Substitutions in a minibinder against an Alphaproteobacteria host attachment protein

The target was a host attachment protein from Alphaproteobacteria.

Target sequence: MKPIRTLVVVAGEESARFFLNEGVGKGLRALCDLSARQFSDAKVDYSDRPGRQTGGPGGTARHGFDPHDSVDEQERARFARRVTEALDQEWAEARPDRLVVAAPAKMLGLLRGLIRGAPAAALHADLAKDLVNVPVHDLPGHFADVLPL

Starting binder sequence: SDDRLRALVLSDPVGAYFGLQILARHLPKEEAERLVKEYFRKLLDAFKRGDREEMDRLFEEFVAEVRRREAAQ

Here is the predicted structure of the unmutated complex.
């Protein structure tokens, strides 16, 4: 009997971790990680000296509307797209049988709307949990009901 | 394949950073991070100038360097 191979994606708001499970009890083999935080750090290190905009007259924050919430939503959507792009690459390379995704509810909703094709058809389970900071040796307990690692 | 990743890397700075991360994903993490940051900085400069020829050159150079380092593992 051939073991069932599962691509496991653990995504948070700013990072994602990709693993391959090669069958029951085989644990997780790390494939790659993505980080939006590293992008922000790299962009800050390279600056073409954009003009220093003033914060407004008198230096007060003018928040009659809250564009910060809109910016956070845009960043989440952008990161979800990058996670999906990495997912497609790992899927094509590893050629697994199944997909399992864990992410916070809002990120999971975005990922479910973006994942298409063979990975979408092979979605075995998803978990509305933020597990991105869980050490790999603790991950099996979180997946026990859907994927015996 | 490299064609999809090329399109991602050359699309915009956000795509460039993540595309380079994906390309270098099998290198040791600290080595990958340094290489990605080095090439991202150069790509960002080329994006700002609209220098398509330099962008293409940097992509090809990055891929070649990643493959060389993978072979040396």
């Amino acid at each position: 009997m051939k073991p069932i191979r599962t691509l496991v994606v653990v995504a948070g708001e700013e990072s994602a971790r990709f693993f391959l499970n090669e069958g029951v009890g085989k644990g997780l083999r790390a494939l790659c990680d993505l980080s939006a935080r590293q992008f922000s750090d790299a962009k800050v290190d390279y600056s073409d000296r954009p003009g220093r905009q003033t914060g407004g007259p008198g230096g007060t924050a003018r928040h009659g509307f809250d564009p910060h919430d809109s910016v956070d939503e845009q960043e989440r959507a952008r990161f979800a797209r990058r996670v999906t792009e990495a997912l497609d690459q790992e899927w094509a390379e590893a050629r697994p049988d199944r997909l399992v995704v864990a992410a916070p509810a809002k990120m999971l909703g975005l990922l479910r709307g973006l994942i298409r094709g063979a990975p979408a058809a092979a979605l075995h389970a998803d978990l509305a949990k933020d597990l991105v900071n869980v050490p790999v040796h603790d991950l099996p307990g979180h997946f026990a009901d859907v994927l015996p690692l | 394949s490299d064609d999809r990743l090329r399109a991602l890397v050359l699309s915009d700075p956000v795509g460039a950073y993540f595309g380079l991360q994906i390309l270098a994903r099998h290198l040791p993490k600290e080595e990958a991070e340094r290489l990605v940051k080095e090439y991202f900085r150069k790509l960002l400069d080329a994006f700002k100038r609209g220098d398509r020829e330099e962008m293409d050159r940097l992509f090809e150079e990055f891929v070649a360097e990643v493959r060389r380092r993978e072979a040396a593992q």

All structures and effects on binding described here came from a prediction model, and none was measured in the laboratory.

Step 1 introduced Val14Phe, enlarging a hydrophobic side chain in the binder's second helix. The starting design had no reliable placement on the target, so no contacts could be assigned to Val14 or any other residue. The substitution was predicted to be tolerated, with essentially no change. The placement stayed uncertain, and the starting sequence remained the working design.

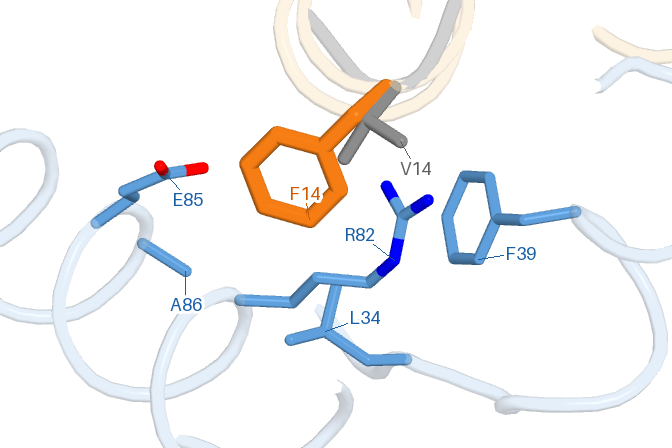
Val14Phe near target Phe39, Arg82 and Glu85, with the old binder laid onto the new pose, the old side chain in gray, the new one in orange and target residues in blue. These views use one predicted model apiece and draw its polar contacts as dashes; the description keeps to bonds found in a majority of the models.

In step 2, Arg25His put a shorter, mostly neutral side chain in the loop after the second helix. This was predicted to be damaging and was dropped. Neither version docked convincingly, so the loss could not be traced to a contact.

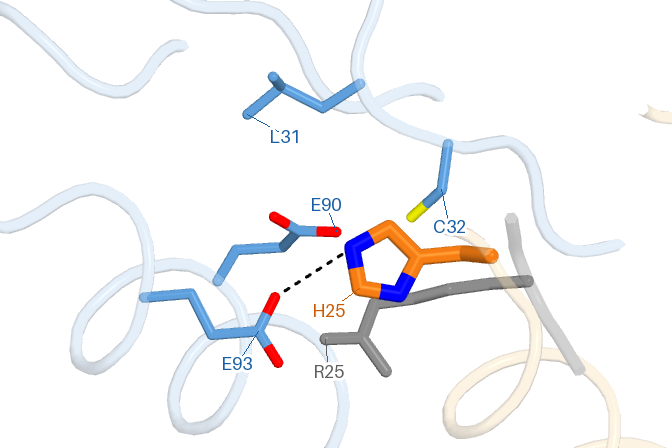
Arg25His with target Cys32, Glu90 and Glu93.

Step 3, Lys48Tyr, exchanged a positive charge in the third helix for an aromatic ring. The change was predicted to be tolerated, but it brought neither a gain nor a settled pose and was not kept.

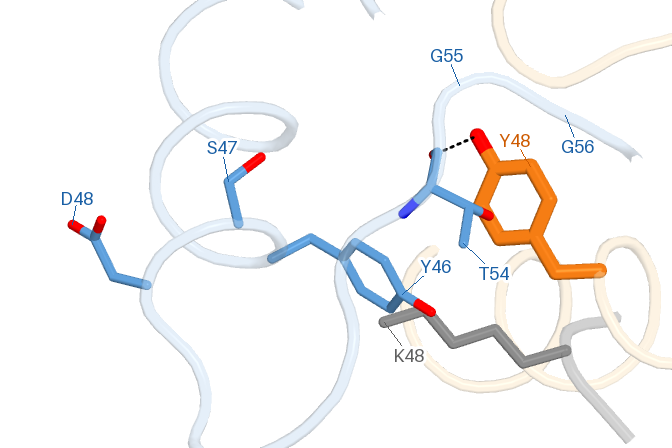
Lys48Tyr with target Tyr46, Asp48 and Thr54.

Arg4Lys, in step 4, kept the positive charge at a position in the first helix. It was predicted to be tolerated, as might be expected of so conservative an exchange. The docking remained unresolved, and Arg4 stayed.

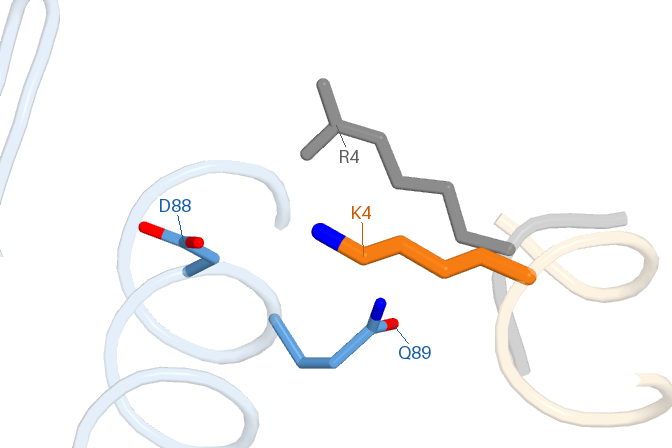
Arg4Lys with target Asp88 and Gln89.

Step 5 tested Pro13Val near the start of the second helix. The predicted effect was damaging, and the proline was retained. The complex was still poorly defined, although proline often suits the first turn of a helix and valine may have started this one less well.

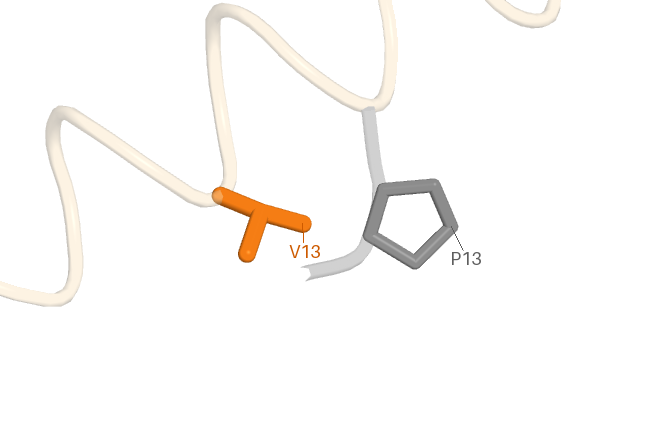
Pro13Val with the old binder laid onto the new pose and no target residue close enough to be drawn.

In step 6, Gly15Tyr added a large ring where the second helix had no side chain. It was predicted to be damaging and was discarded. Crowding was a possible cause, but there was no dependable pose in which to check it.

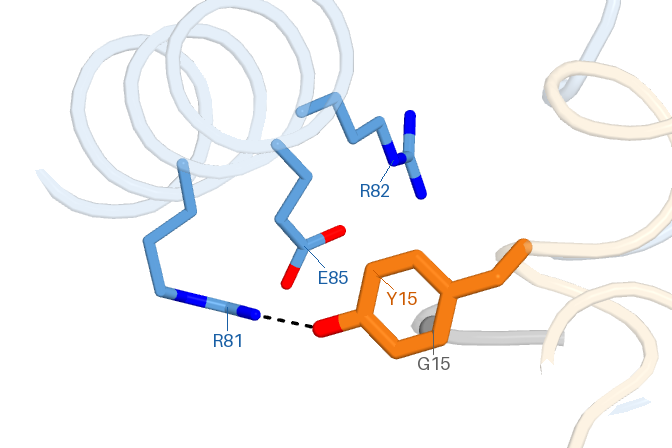
Gly15Tyr with target Arg81, Arg82 and Glu85.

Step 7 returned to the loop with Arg25Glu, a charge reversal. Like histidine, glutamate was predicted to be damaging, and it also left the binder without a clear placement. Arg25 was kept, the two results suggesting that its length or positive charge was useful.

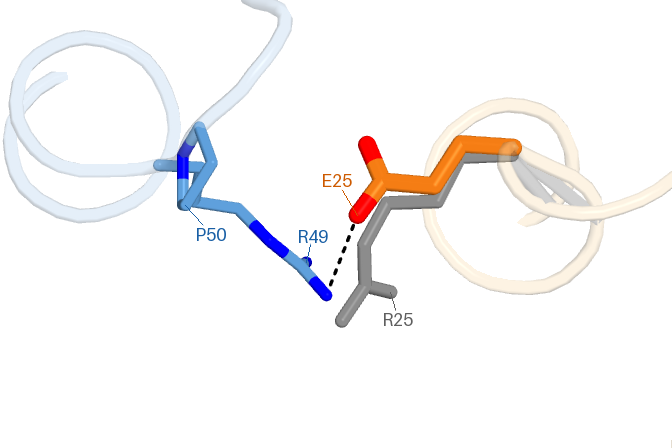
Arg25Glu near target Arg49 and Pro50, with the old binder laid onto the new pose.

Gln21His, in step 8, replaced a flexible amide in the second helix with a polar ring. This was predicted to be damaging and was set aside. No trustworthy interface emerged to show why.

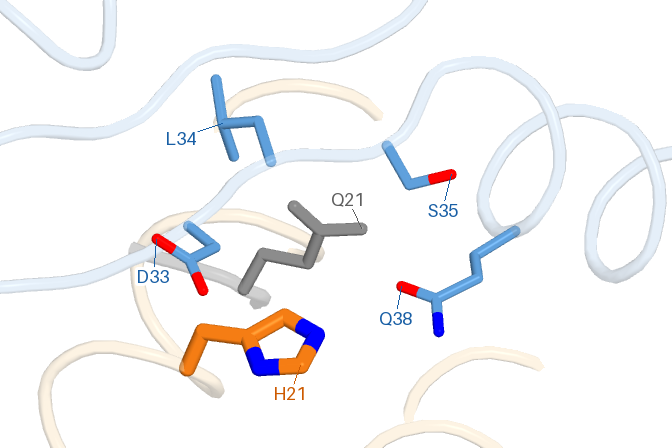
Gln21His with target Asp33, Leu34, Ser35 and Gln38.

Step 9 placed a short acidic side chain at the same position, Gln21Asp. The prediction was again a damaging effect, with the pose undetermined, and the working design was unchanged. Aspartate and histidine both favor helices less than glutamine does, which may have contributed.

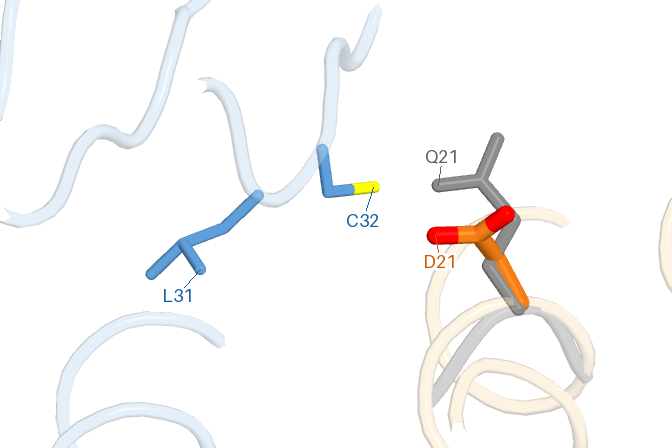
Gln21Asp near target Leu31 and Cys32, with the old binder laid onto the new pose.

In step 10, Val14Glu introduced a negative charge into the second helix, where the valine had no assignable partners. The substitution was predicted to be strongly advantageous, and the variant became the working design. The binder now had a well-defined pose, in which Glu14 rested against target Phe39 and Arg78 and formed a salt bridge with that arginine. Since phenylalanine had made no difference here, the gain probably came from charge rather than bulk. Glutamate could lay its carbon chain against the aromatic ring while presenting its carboxylate to a basic neighbor.

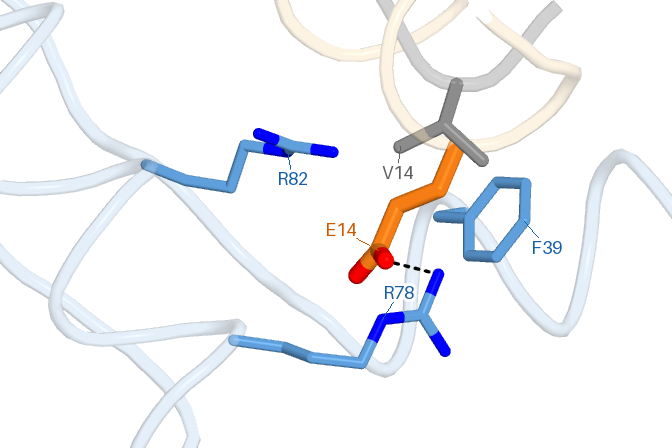
Val14Glu with target Phe39, Arg78 and Arg82.

Step 11 introduced Tyr17Trp one helical turn along, where the tyrosine lay against target Gln38, Phe39 and Ala42. The larger ring was predicted to be severely damaging and was not adopted. The variant could no longer be placed reliably on the target. The indole may have been hard to accommodate among its neighbors in this sequence, but no contacts were available to confirm that.

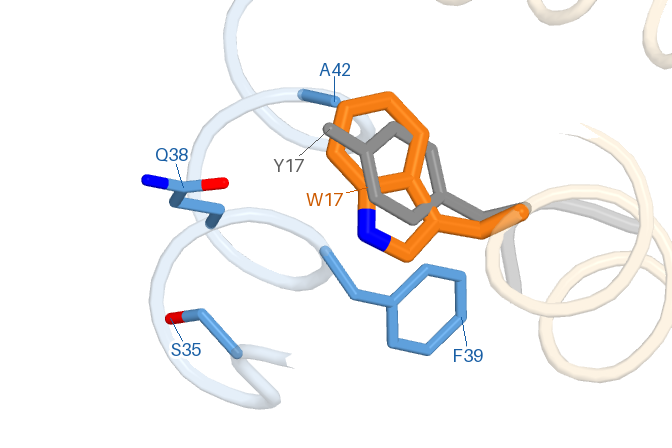
Tyr17Trp with target Ser35, Gln38, Phe39 and Ala42.

Step 12 tested Gln21Met. In the working design, Gln21 contacted target Leu34 and hydrogen-bonded to target Gln38. Methionine was predicted to be advantageous and was carried forward with Glu14. It only grazed target Gln38, and the new contacts appeared elsewhere. Binder His26 gained packing and a hydrogen bond with target Glu93, and binder Lys48 hydrogen-bonded to the backbone of target Gln53, while binder Arg25 lost its packing against target Glu90. The benefit was therefore probably indirect, with a flexible, helix-favoring side chain letting the binder settle differently. That reading fitted the histidine and aspartate results, although those were obtained without Glu14.

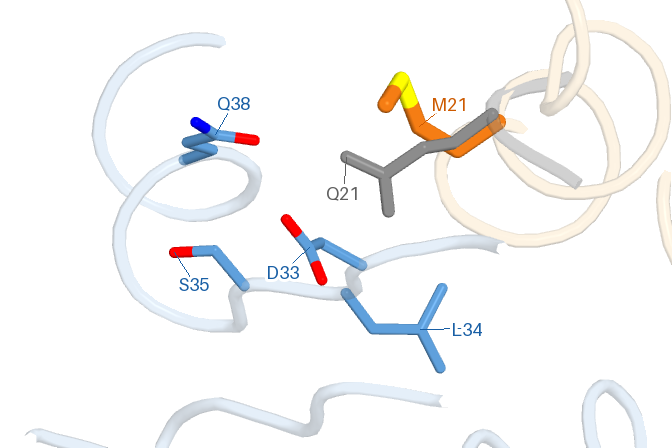
Gln21Met with target Asp33, Leu34, Ser35 and Gln38.

In step 13, Leu44Val shortened a residue of the third helix that leaned on target Tyr46. Despite its small size, the change was predicted to be highly damaging, and Leu44 was retained. Valine still touched the tyrosine, and binder Arg25 regained its packing on target Glu90. However, the salt bridge from binder Lys37 to target Asp45 was lost, as were the hydrogen bonds from binder Asp45 to target Tyr46 and from binder Lys48 to the target backbone. The shorter, beta-branched side chain probably altered how the helix sat, pulling its polar neighbors out of register.

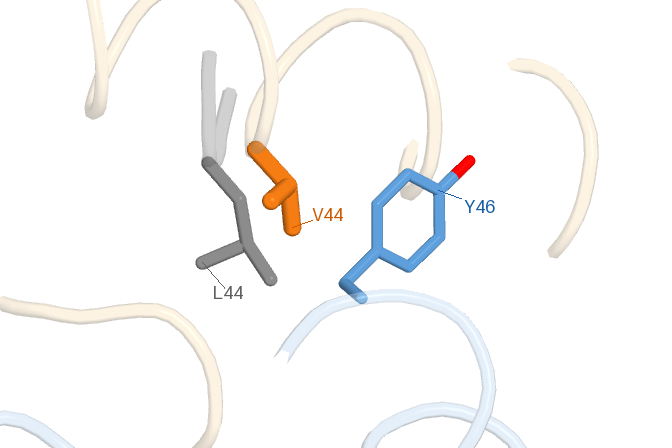
Leu44Val with target Tyr46.

Step 14, Leu8Lys, placed a positive charge in the first helix, where the leucine packed against target Glu85. A strongly damaging effect was predicted, and the variant was dropped. Lysine kept the contact and added a salt bridge to the same glutamate, but the binder adopted a different pose. The leucine's nonpolar bulk may have supported the earlier arrangement in a way that an ion pair could not replace.

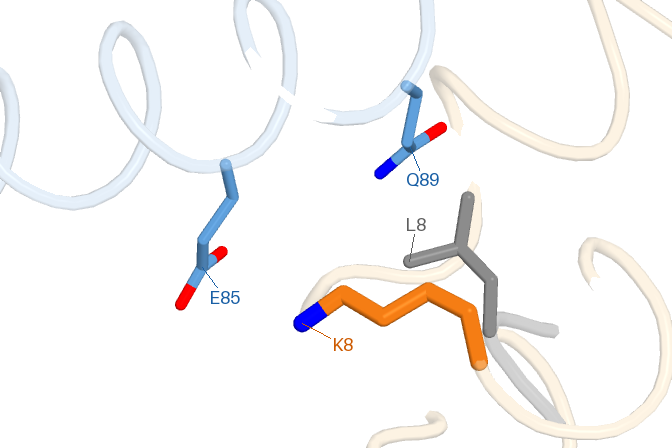
Leu8Lys near target Glu85 and Gln89, with the old binder laid onto the new pose.

Asp45Thr, in step 15, neutralized a residue of the third helix that hydrogen-bonded to target Tyr46 and formed a salt bridge with target Arg52. It was predicted to be very damaging, so the aspartate stayed. Threonine preserved the hydrogen bond but could not supply the salt bridge, and binder Lys48 lost its bond to the backbone of target Gln53. This arginine-bearing target loop appeared to need a negative partner, though a second poor result with a beta-branched residue in this helix left shape as another possible cause.

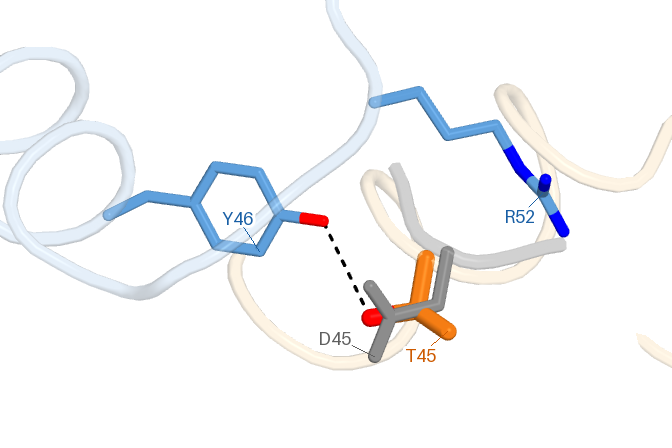
Asp45Thr with target Tyr46 and Arg52.

Step 16 applied Tyr17Trp to the working design that now held both Glu14 and Met21. The tyrosine still packed against target Gln38, Phe39 and Ala42. In this background, tryptophan was predicted to be highly advantageous, and it joined the working design. It covered the same target residues, while contacts shifted around it. Binder Arg4 gained a salt bridge with target Glu85, binder Leu5 took over from Leu8 in packing against that glutamate, and binder Glu14 came to rest on target Arg82. The salt bridges from binder Glu14 to target Arg78 and from binder Lys37 to target Asp45 were lost.

The only sequence difference from step 11 was Met21, one turn from position 17 and also beside target Gln38. Removing the glutamine's hydrogen bond may have freed the binder to adjust around the broader ring, but the contacts did not fully explain the reversal. The two steps showed that a substitution's predicted effect could depend heavily on a neighbor.

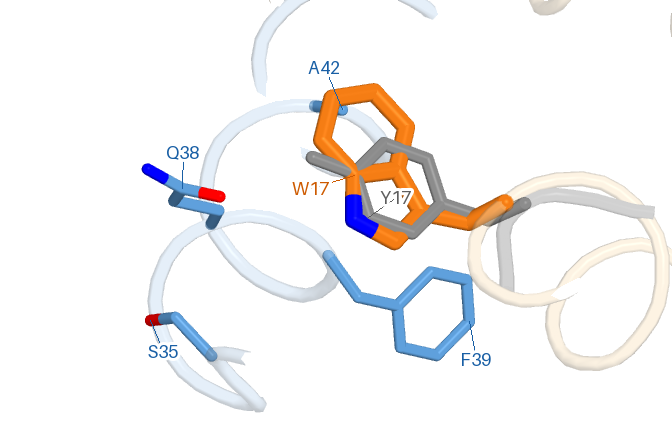
Tyr17Trp with target Ser35, Gln38, Phe39 and Ala42.

In step 17, Arg25Ser truncated the loop arginine, which packed against target Cys32 and formed salt bridges with target Glu90 and Glu93. Serine was predicted to be severely damaging and was not kept. The variant had no dependable pose, probably because serine had neither the reach nor the charge to engage the acidic pair. Histidine and glutamate had likewise lacked the arginine's long, positive side chain.

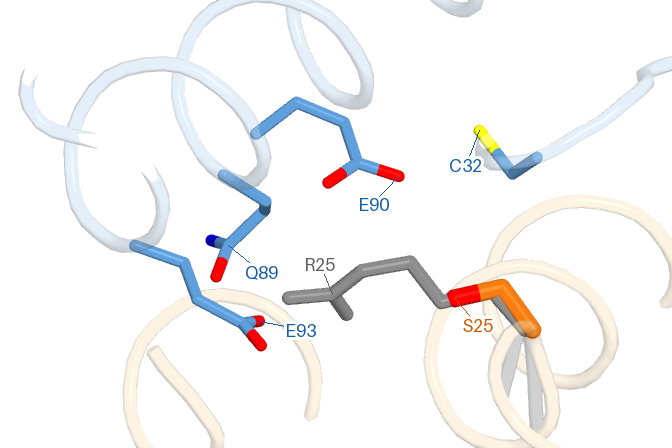
Arg25Ser near target Cys32, Glu90 and Glu93, with the variant laid onto the earlier design's pose.

The best design overall was that of step 16, Val14Glu/Tyr17Trp/Gln21Met. It was predicted to bind far better than the starting design, and its interface was modelled with confidence.

Final binder sequence: SDDRLRALVLSDPEGAWFGLMILARHLPKEEAERLVKEYFRKLLDAFKRGDREEMDRLFEEFVAEVRRREAAQ

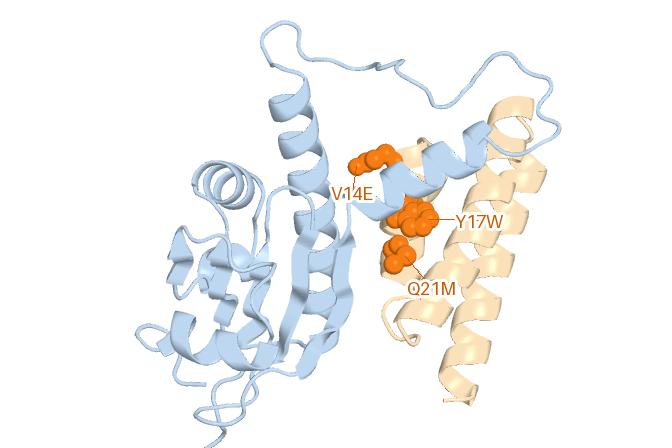
The whole final complex, with the target in pale blue, the binder in pale orange and the side chains that differ from the start as orange spheres.

Overall, the predictions favored a nonpolar center built around target Phe39. Binder Trp17 and Phe40 covered that ring and target Ala42, binder Phe18 reached target Leu34, Phe39 and Phe79, and binder Ile22 lay over target Ala86. Positions 18, 22 and 40 were not varied, so their roles rested on the modelled structure alone. Tryptophan at binder position 17 was favored with methionine at 21 and disfavored with glutamine there.

Around this center, the predictions favored charges complementary to the target's. Binder position 14 called for an acid, paired in the final model with target Arg82. Position 25 called for arginine facing target Glu90 and Glu93, supported by binder His26, while binder Arg4 met target Glu85 and Asp88. Beside target Tyr46, the preferred binder residues were leucine at 44 and aspartate at 45, the latter ending in a salt bridge with target Arg49.

The changes to avoid, by the same predictions, were shortening or reversing the charge of binder Arg25, placing valine at 44 or threonine at 45, and trading Leu8 for lysine, even though that added a salt bridge. Valine at 13, tyrosine at 15 and histidine or aspartate at 21 were also disfavored, though tested only before the binder had a defined pose.